Interviewer: The target is a transglycosylase from Bacillales, possibly just one domain: MKTTCDAGCKKVFTITKFKTKKVKSGIEKTFFRCTHCKYEYVAYYSSAETLKLQKEMRQLHAKMRTGDINNLLKEEALLKAKVKQSMDDARRIAEG

The starting binder is a nanobody, numbered sequentially along its chain: QVQLVETGGGLVQAGGSLRLSCVASGGTSSIYIMGWFRQAPGKERDFVAGIYWDDGTTYYQDSVKGRFTISRDNAKNTVYLQMNSLKPEDTAVYYCKAWVRNPFMPFTLDDVWGRGTLVTVSS

Backbone model:
């Protein structure tokens, strides 16, 4: 995936891999760097709660192929909101 | 970024038919599911029909089974909703939705919505 290094050197670069690093007890960041100037772009922050919710999301997506899609779509929307909230909570801890 | 454009809405008499189209553009190889939702005035947006992009497996809300058919044309990145035997209660704004794989979060599907197309079924 190609993008422009808007916060750094302004050159186009290709995102090829993400790295994960602990930033506080129980909080990790997932990020990539510009290949030219190495400016760091954080994709998201995660906590133990985030990882638990992501596991639940994987299980739900597997069920969507075989189950009652109407009810599972409702569950998927609710779980997606919980994942987003947990990432926002983790970001506030990391930045605070 | 995936973008969705619906067409085919309009005014039709009860018992009539309409065919909705939704064209997807941008990053369409990341689409996992395409579907249709509808929202009648004063009501929540409800699921109508969905199709898995990989194998074409389809799903329908019970109230539309046998009357509506979802289909796809992979070459045109288009999903269709054929609506037959229309009833006044089918009157709504119909929204195309895509569930798109997020490359930054591999177990997450992003929601992409079209602007909607109005279907009015007169008695």
């Amino acid at each position: 995936m190609k993008t422009t290094c808007d916060a750094g050197c302004k050159k186009v670069f290709t995102i090829t891999k993400f790295k994960t690093k602990k930033v506080k007890s129980g909080i990790e960041k997932t990020f990539f760097r510009c290949t030219h100037c190495k400016y760091e772009y954080v994709a998201y922050y995660s906590s133990a709660e985030t990882l638990k919710l992501q596991k639940e999301m994987r299980q739900l997506h597997a069920k969507m192929r075989t189950g009652d899609i109407n009810n599972l779509l409702k569950e998927e929307a609710l779980l997606k909101a919980k994942v987003k909230q947990s990432m926002d909570d983790a970001r506030r801890i990391a930045e605070g | 970024q995936v973008q969705l454009v619906e067409t085919g809405g309009g005014l039709v008499q009860a018992g009539g038919s309409l065919r909705l189209s939704c064209v997807a553009s941008g990053g369409t190889s990341s689409i996992y599911i395409m579907g249709w939702f509808r929202q009648a005035p004063g009501k929540e947006r409800d699921f109508v029909a969905g199709i898995y992009w990989d194998d074409g497996t389809t799903y329908y809300q019970d109230s539309v089974k046998g009357r509506f058919t979802i289909s796809r044309d992979n070459a045109k990145n288009t999903v269709y909703l054929q609506m037959n035997s229309l009833k006044p209660e089918d009157t709504a704004v119909y929204y195309c939705k895509a569930w798109v794989r997020n490359p930054f979060m591999p177990f997450t599907l992003d929601d992409v919505w079209g602007r909607g197309t109005l279907v009015t079924v007169s008695s």

How does it sit?

Designer: All structures and outcomes here are computational predictions, not measurements. The binder's CDR2 gathers around target Arg65, its framework meets target Ile69 and Leu73, and CDR3 stretches across the target's helices and strands.

Interviewer: Is Tyr59His, in CDR2, expected to increase affinity?

Designer: Yes, a large increase is expected, and we keep it. Histidine retains tyrosine's contact with target Ile69 and adds hydrogen bonds to the backbone of target Met64 and Arg65. The shorter ring probably places its polar atoms better.

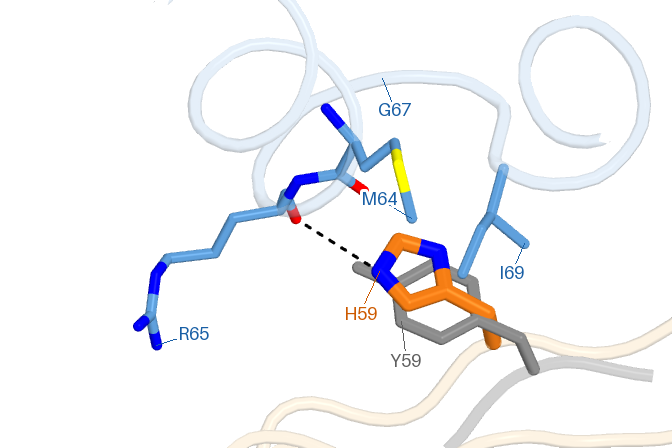
Tyr59His beside target Met64, Arg65 and Ile69, with the old side chain gray, the new one orange and target residues blue. In every panel, a dashed line is a polar contact in that particular model; a bond that most other predictions lack is treated as absent in the text.

Interviewer: Do Asp54Trp in CDR2 and Met105Val in CDR3 together improve affinity?

Designer: No, predicted affinity is steady, so neither is kept. Trp54 gives up aspartate's salt bridge to target Arg65, while Val105, like methionine, touches target Tyr44 and Met87. That bridge may be dispensable, or the swaps may offset each other.

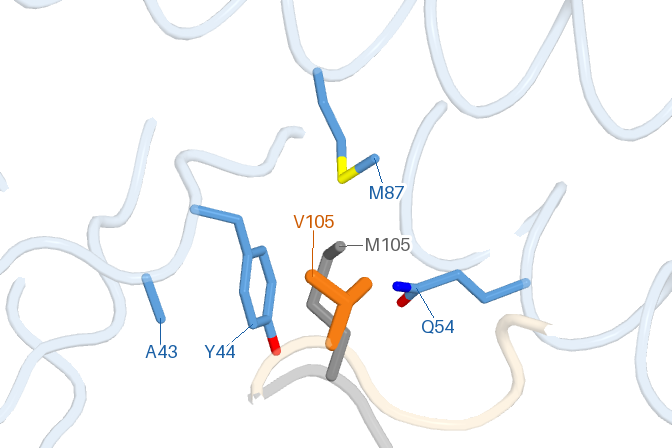
Met105Val with target Tyr44 and Met87.

Interviewer: With Tyr52Arg, in CDR2, does the binder hold on differently?

Designer: Yes, it is predicted to lose much of its hold. Tyrosine lies against target Arg65 and hydrogen-bonds to the backbone there and at Met64. With arginine, no reliable pose emerges; repulsion between positive charges is a plausible cause.

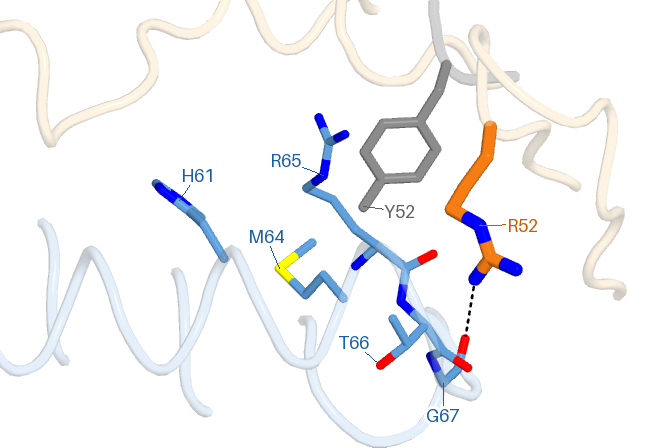
Tyr52Arg near target Met64 and Arg65.

Interviewer: How does Tyr52Arg with Met105Val fare against the best design so far?

Designer: Worse, in the model. Val105 keeps methionine's partners, but Arg52 sits close to target Arg65 without tyrosine's hydrogen bonds. Binder Asp54 and Asp55 both lose their salt bridges, which fits a charge clash.

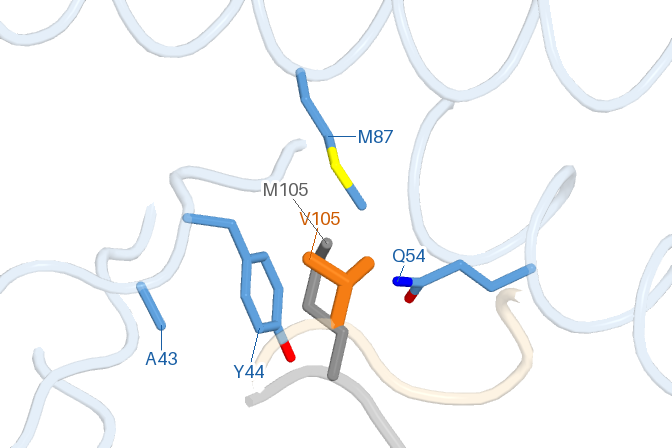
Met105Val alongside target Tyr44 and Met87.

Interviewer: Should Tyr52Arg with Asp54Trp raise affinity?

Designer: No, a large decrease is expected. Both swaps remove partners of target Arg65, and the pose is too uncertain to describe. Tyr52Arg alone is enough to produce such a drop.

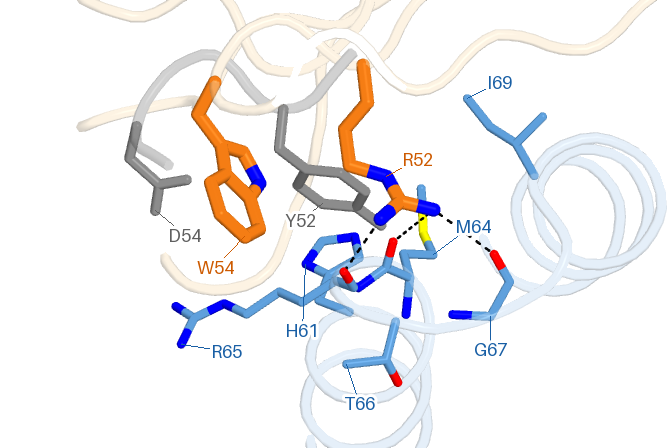
Tyr52Arg and Asp54Trp near target Met64 and Arg65.

Interviewer: Does Phe104Tyr, in CDR3, improve affinity?

Designer: No, predicted affinity barely moves, so phenylalanine stays. Both rings meet target Met1, Phe18 and Phe32, with tyrosine trading Ala43 for Ile15. This greasy patch seems to gain nothing from a hydroxyl.

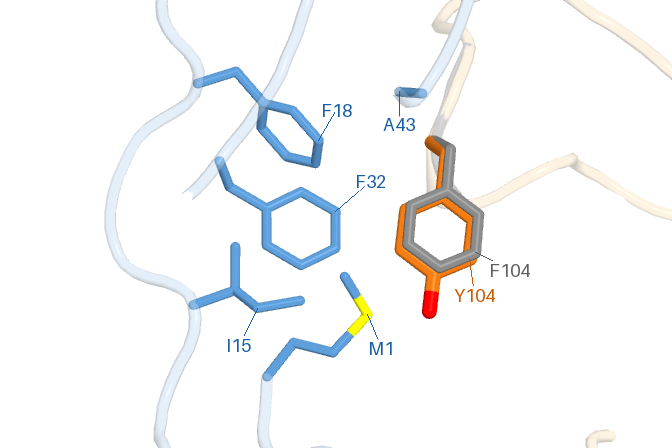
Phe104Tyr among target Met1, Ile15, Phe18, Phe32 and Ala43.

Interviewer: Does Asp110Asn, also in CDR3, change the hold?

Designer: Yes, the modelled hold weakens. Aspartate only grazes target Lys80 and asparagine has no stable partner, but neighboring binder Leu109 loses its backbone hydrogen bond to that lysine. The negative charge may help position the loop.

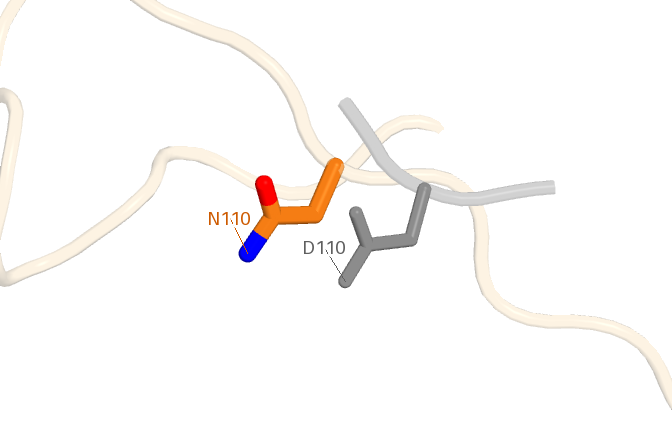
Asp110Asn, with no target residue near enough to draw.

Interviewer: How does the CDR2 pair Tyr52Phe and Thr57Ser fare?

Designer: It is predicted to fare worse. Phe52 touches target Met64 and Arg65 but lacks the hydroxyl to bond with their backbone. Position 57 just brushes Arg65 either way. I suspect the hydroxyl, though this variant cannot separate the swaps.

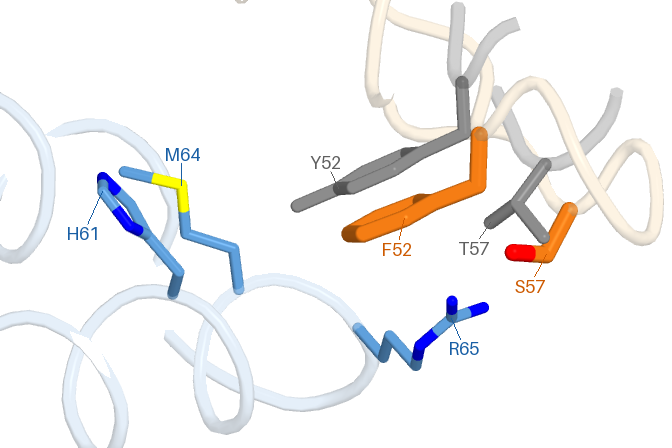
Tyr52Phe and Thr57Ser near target Met64 and Arg65.

Interviewer: Is Thr108Ile, in CDR3, expected to raise affinity?

Designer: Yes, an increase is expected, and it joins His59 in the best design so far. Threonine hardly reaches target Gln54, whereas isoleucine rests on target Lys80 and Val83. Binder Phe107 gains contacts too, though some elsewhere disappear. Lysine's hydrocarbon stem and valine probably offer a good hydrophobic surface.

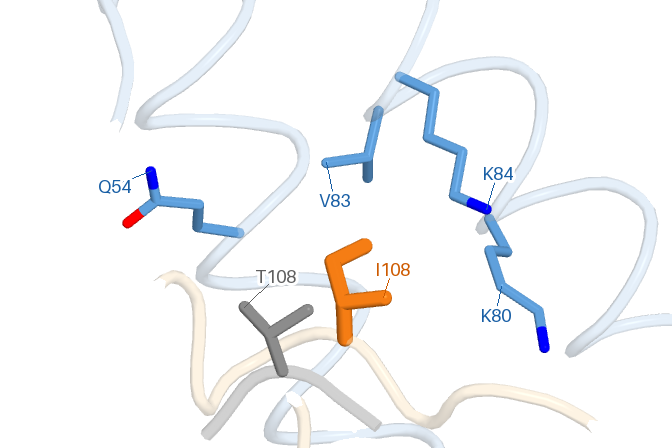
Thr108Ile with target Gln54, Lys80 and Val83.

Interviewer: Does Ile108Glu improve affinity?

Designer: No, predicted affinity drops sharply. Glutamate abandons target Lys80 and Val83 for Gln54, forming no salt bridge, and binder Phe107 loses its recent gains. Despite the nearby lysines, this spot apparently prefers a nonpolar side chain.

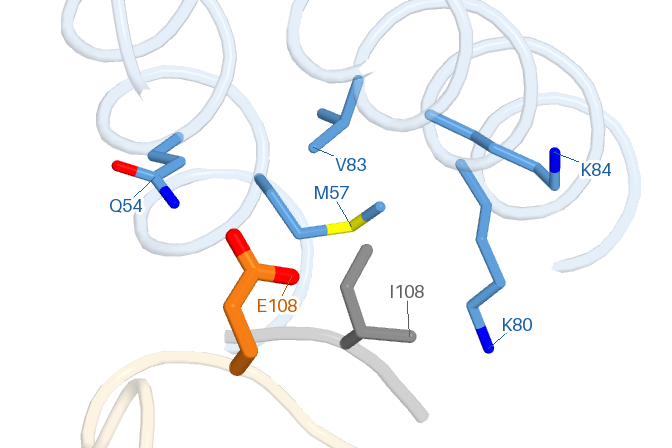
Ile108Glu with target Gln54, Lys80, Val83 and Lys84.

Interviewer: With Phe104Leu, does the binder hold on differently?

Designer: Not really; the prediction is much the same, and we retain phenylalanine. Leucine loses target Met1 and Ala43 but keeps Phe18 and Phe32, suggesting that covering those rings is sufficient.

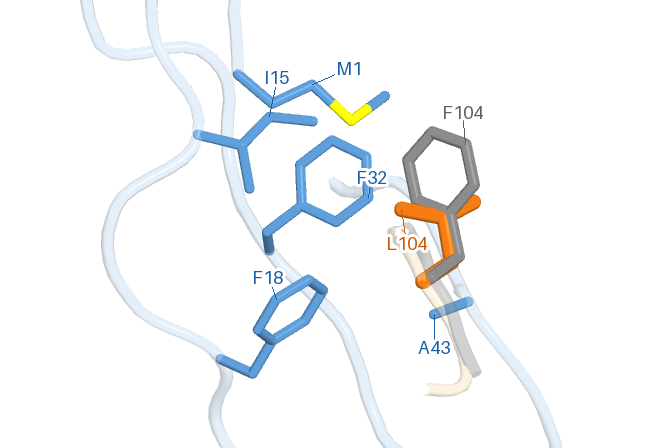
Phe104Leu among target Met1, Phe18, Phe32 and Ala43.

Interviewer: How do Tyr32Leu in CDR1 and Phe107Val in CDR3 fare together?

Designer: Better by prediction, so both carry forward. Phe107 touches target Tyr44, Gln54, Val83 and Met87; the smaller valine settles against Gln54, Met57 and Arg58. Position 32 remains marginal, skimming target Arg65. Binder His59 gains a hydrogen bond to target Gly67's backbone, while binder Tyr52 loses the one to Met64. Neither swap can be credited alone.

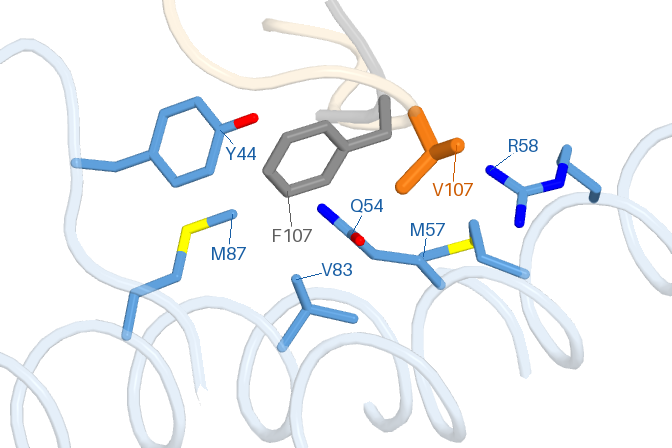
Phe107Val with target Tyr44, Gln54, Met57, Arg58, Val83 and Met87.

Interviewer: Would Val107Phe with Ile108Ser increase affinity?

Designer: No, a large decrease is expected. Of valine's partners, Phe107 keeps only target Arg58, and serine loses isoleucine's contacts with target Lys80, Val83 and Lys84. That fits a hydrophobic preference at 108, but either swap could contribute.

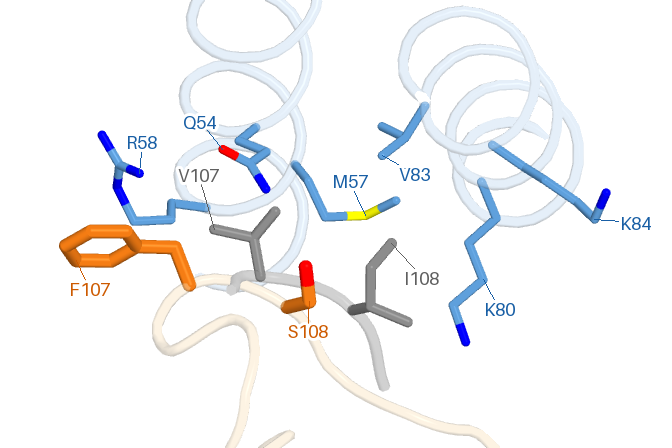
Val107Phe and Ile108Ser with target Arg58, Lys80, Val83 and Lys84.

Interviewer: Does Tyr52Leu improve affinity?

Designer: No, computed affinity falls steeply. Leucine still touches target Arg65 but cannot make tyrosine's hydrogen bond to its backbone, and binder His59 loses its own bond there. Nonpolar contact alone seems inadequate.

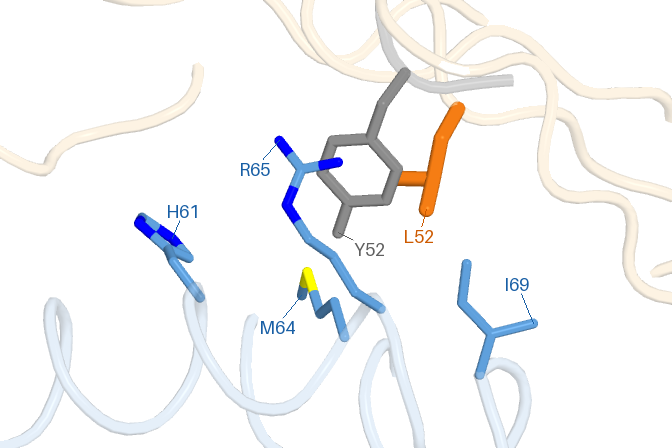
Tyr52Leu near target Met64 and Arg65.

Interviewer: Does Leu109Met, in CDR3, alter the hold?

Designer: Not really, in the model, so leucine stays. Both lean on target His61 and hydrogen-bond through their backbone to target Lys80. Flexible methionine seems to fill the same space.

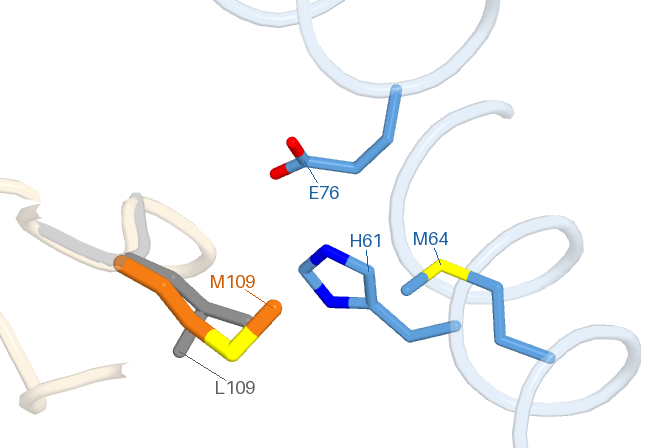
Leu109Met beside target His61.

Interviewer: And how does Leu109Phe fare?

Designer: Worse, as predicted here. It preserves both of those interactions, while binder Pro106 loses touch with target Tyr44. The rigid ring may nudge the loop, but the contacts don't clearly explain the drop.

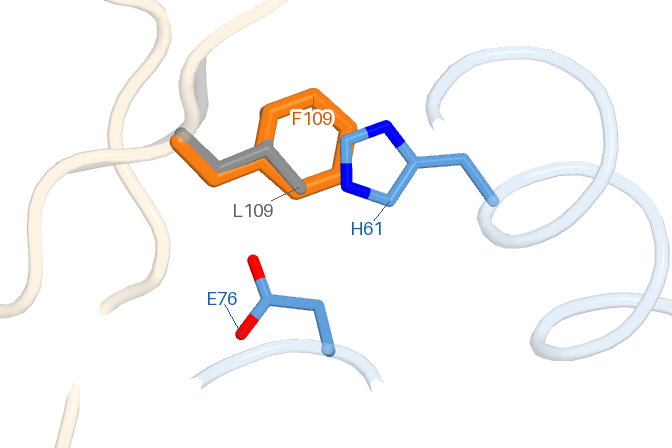
Leu109Phe beside target His61 and Glu76.

Interviewer: Which design comes out best overall?

Designer: The one carrying Tyr32Leu, Tyr59His, Phe107Val and Thr108Ile, predicted to bind far better than the start, with a confidently modelled interface: QVQLVETGGGLVQAGGSLRLSCVASGGTSSILIMGWFRQAPGKERDFVAGIYWDDGTTHYQDSVKGRFTISRDNAKNTVYLQMNSLKPEDTAVYYCKAWVRNPFMPVILDDVWGRGTLVTVSS

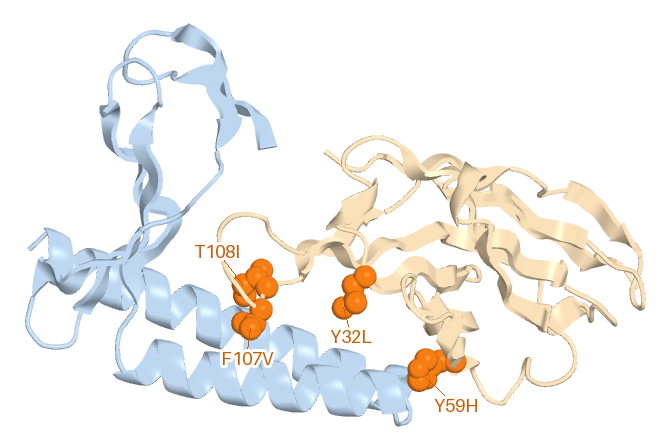
The final complex, with the target pale blue, the binder pale orange and the changed side chains as orange spheres.

Interviewer: So what does this target want from a binder?

Designer: Around target Arg65, the predictions favor hydrogen bonds to the backbone from binder Tyr52 and His59, with salt bridges from Asp54 and Asp55 alongside. Framework Phe37 and Phe47 cover target Leu73.

In CDR3 they favor hydrophobic side chains: isoleucine at 108 against target Lys80, Val83 and Lys84, leucine or methionine at 109 against His61, and phenylalanine, tyrosine or leucine at 104 against Phe18 and Phe32. Valine suits 107, at least alongside Leu32. Binder Asp110 is worth keeping, and Asp111 pairs with target Lys80.

They argue against replacing binder Tyr52, especially with arginine or leucine, and against a polar or charged residue at 108, phenylalanine at 109, or asparagine at 110.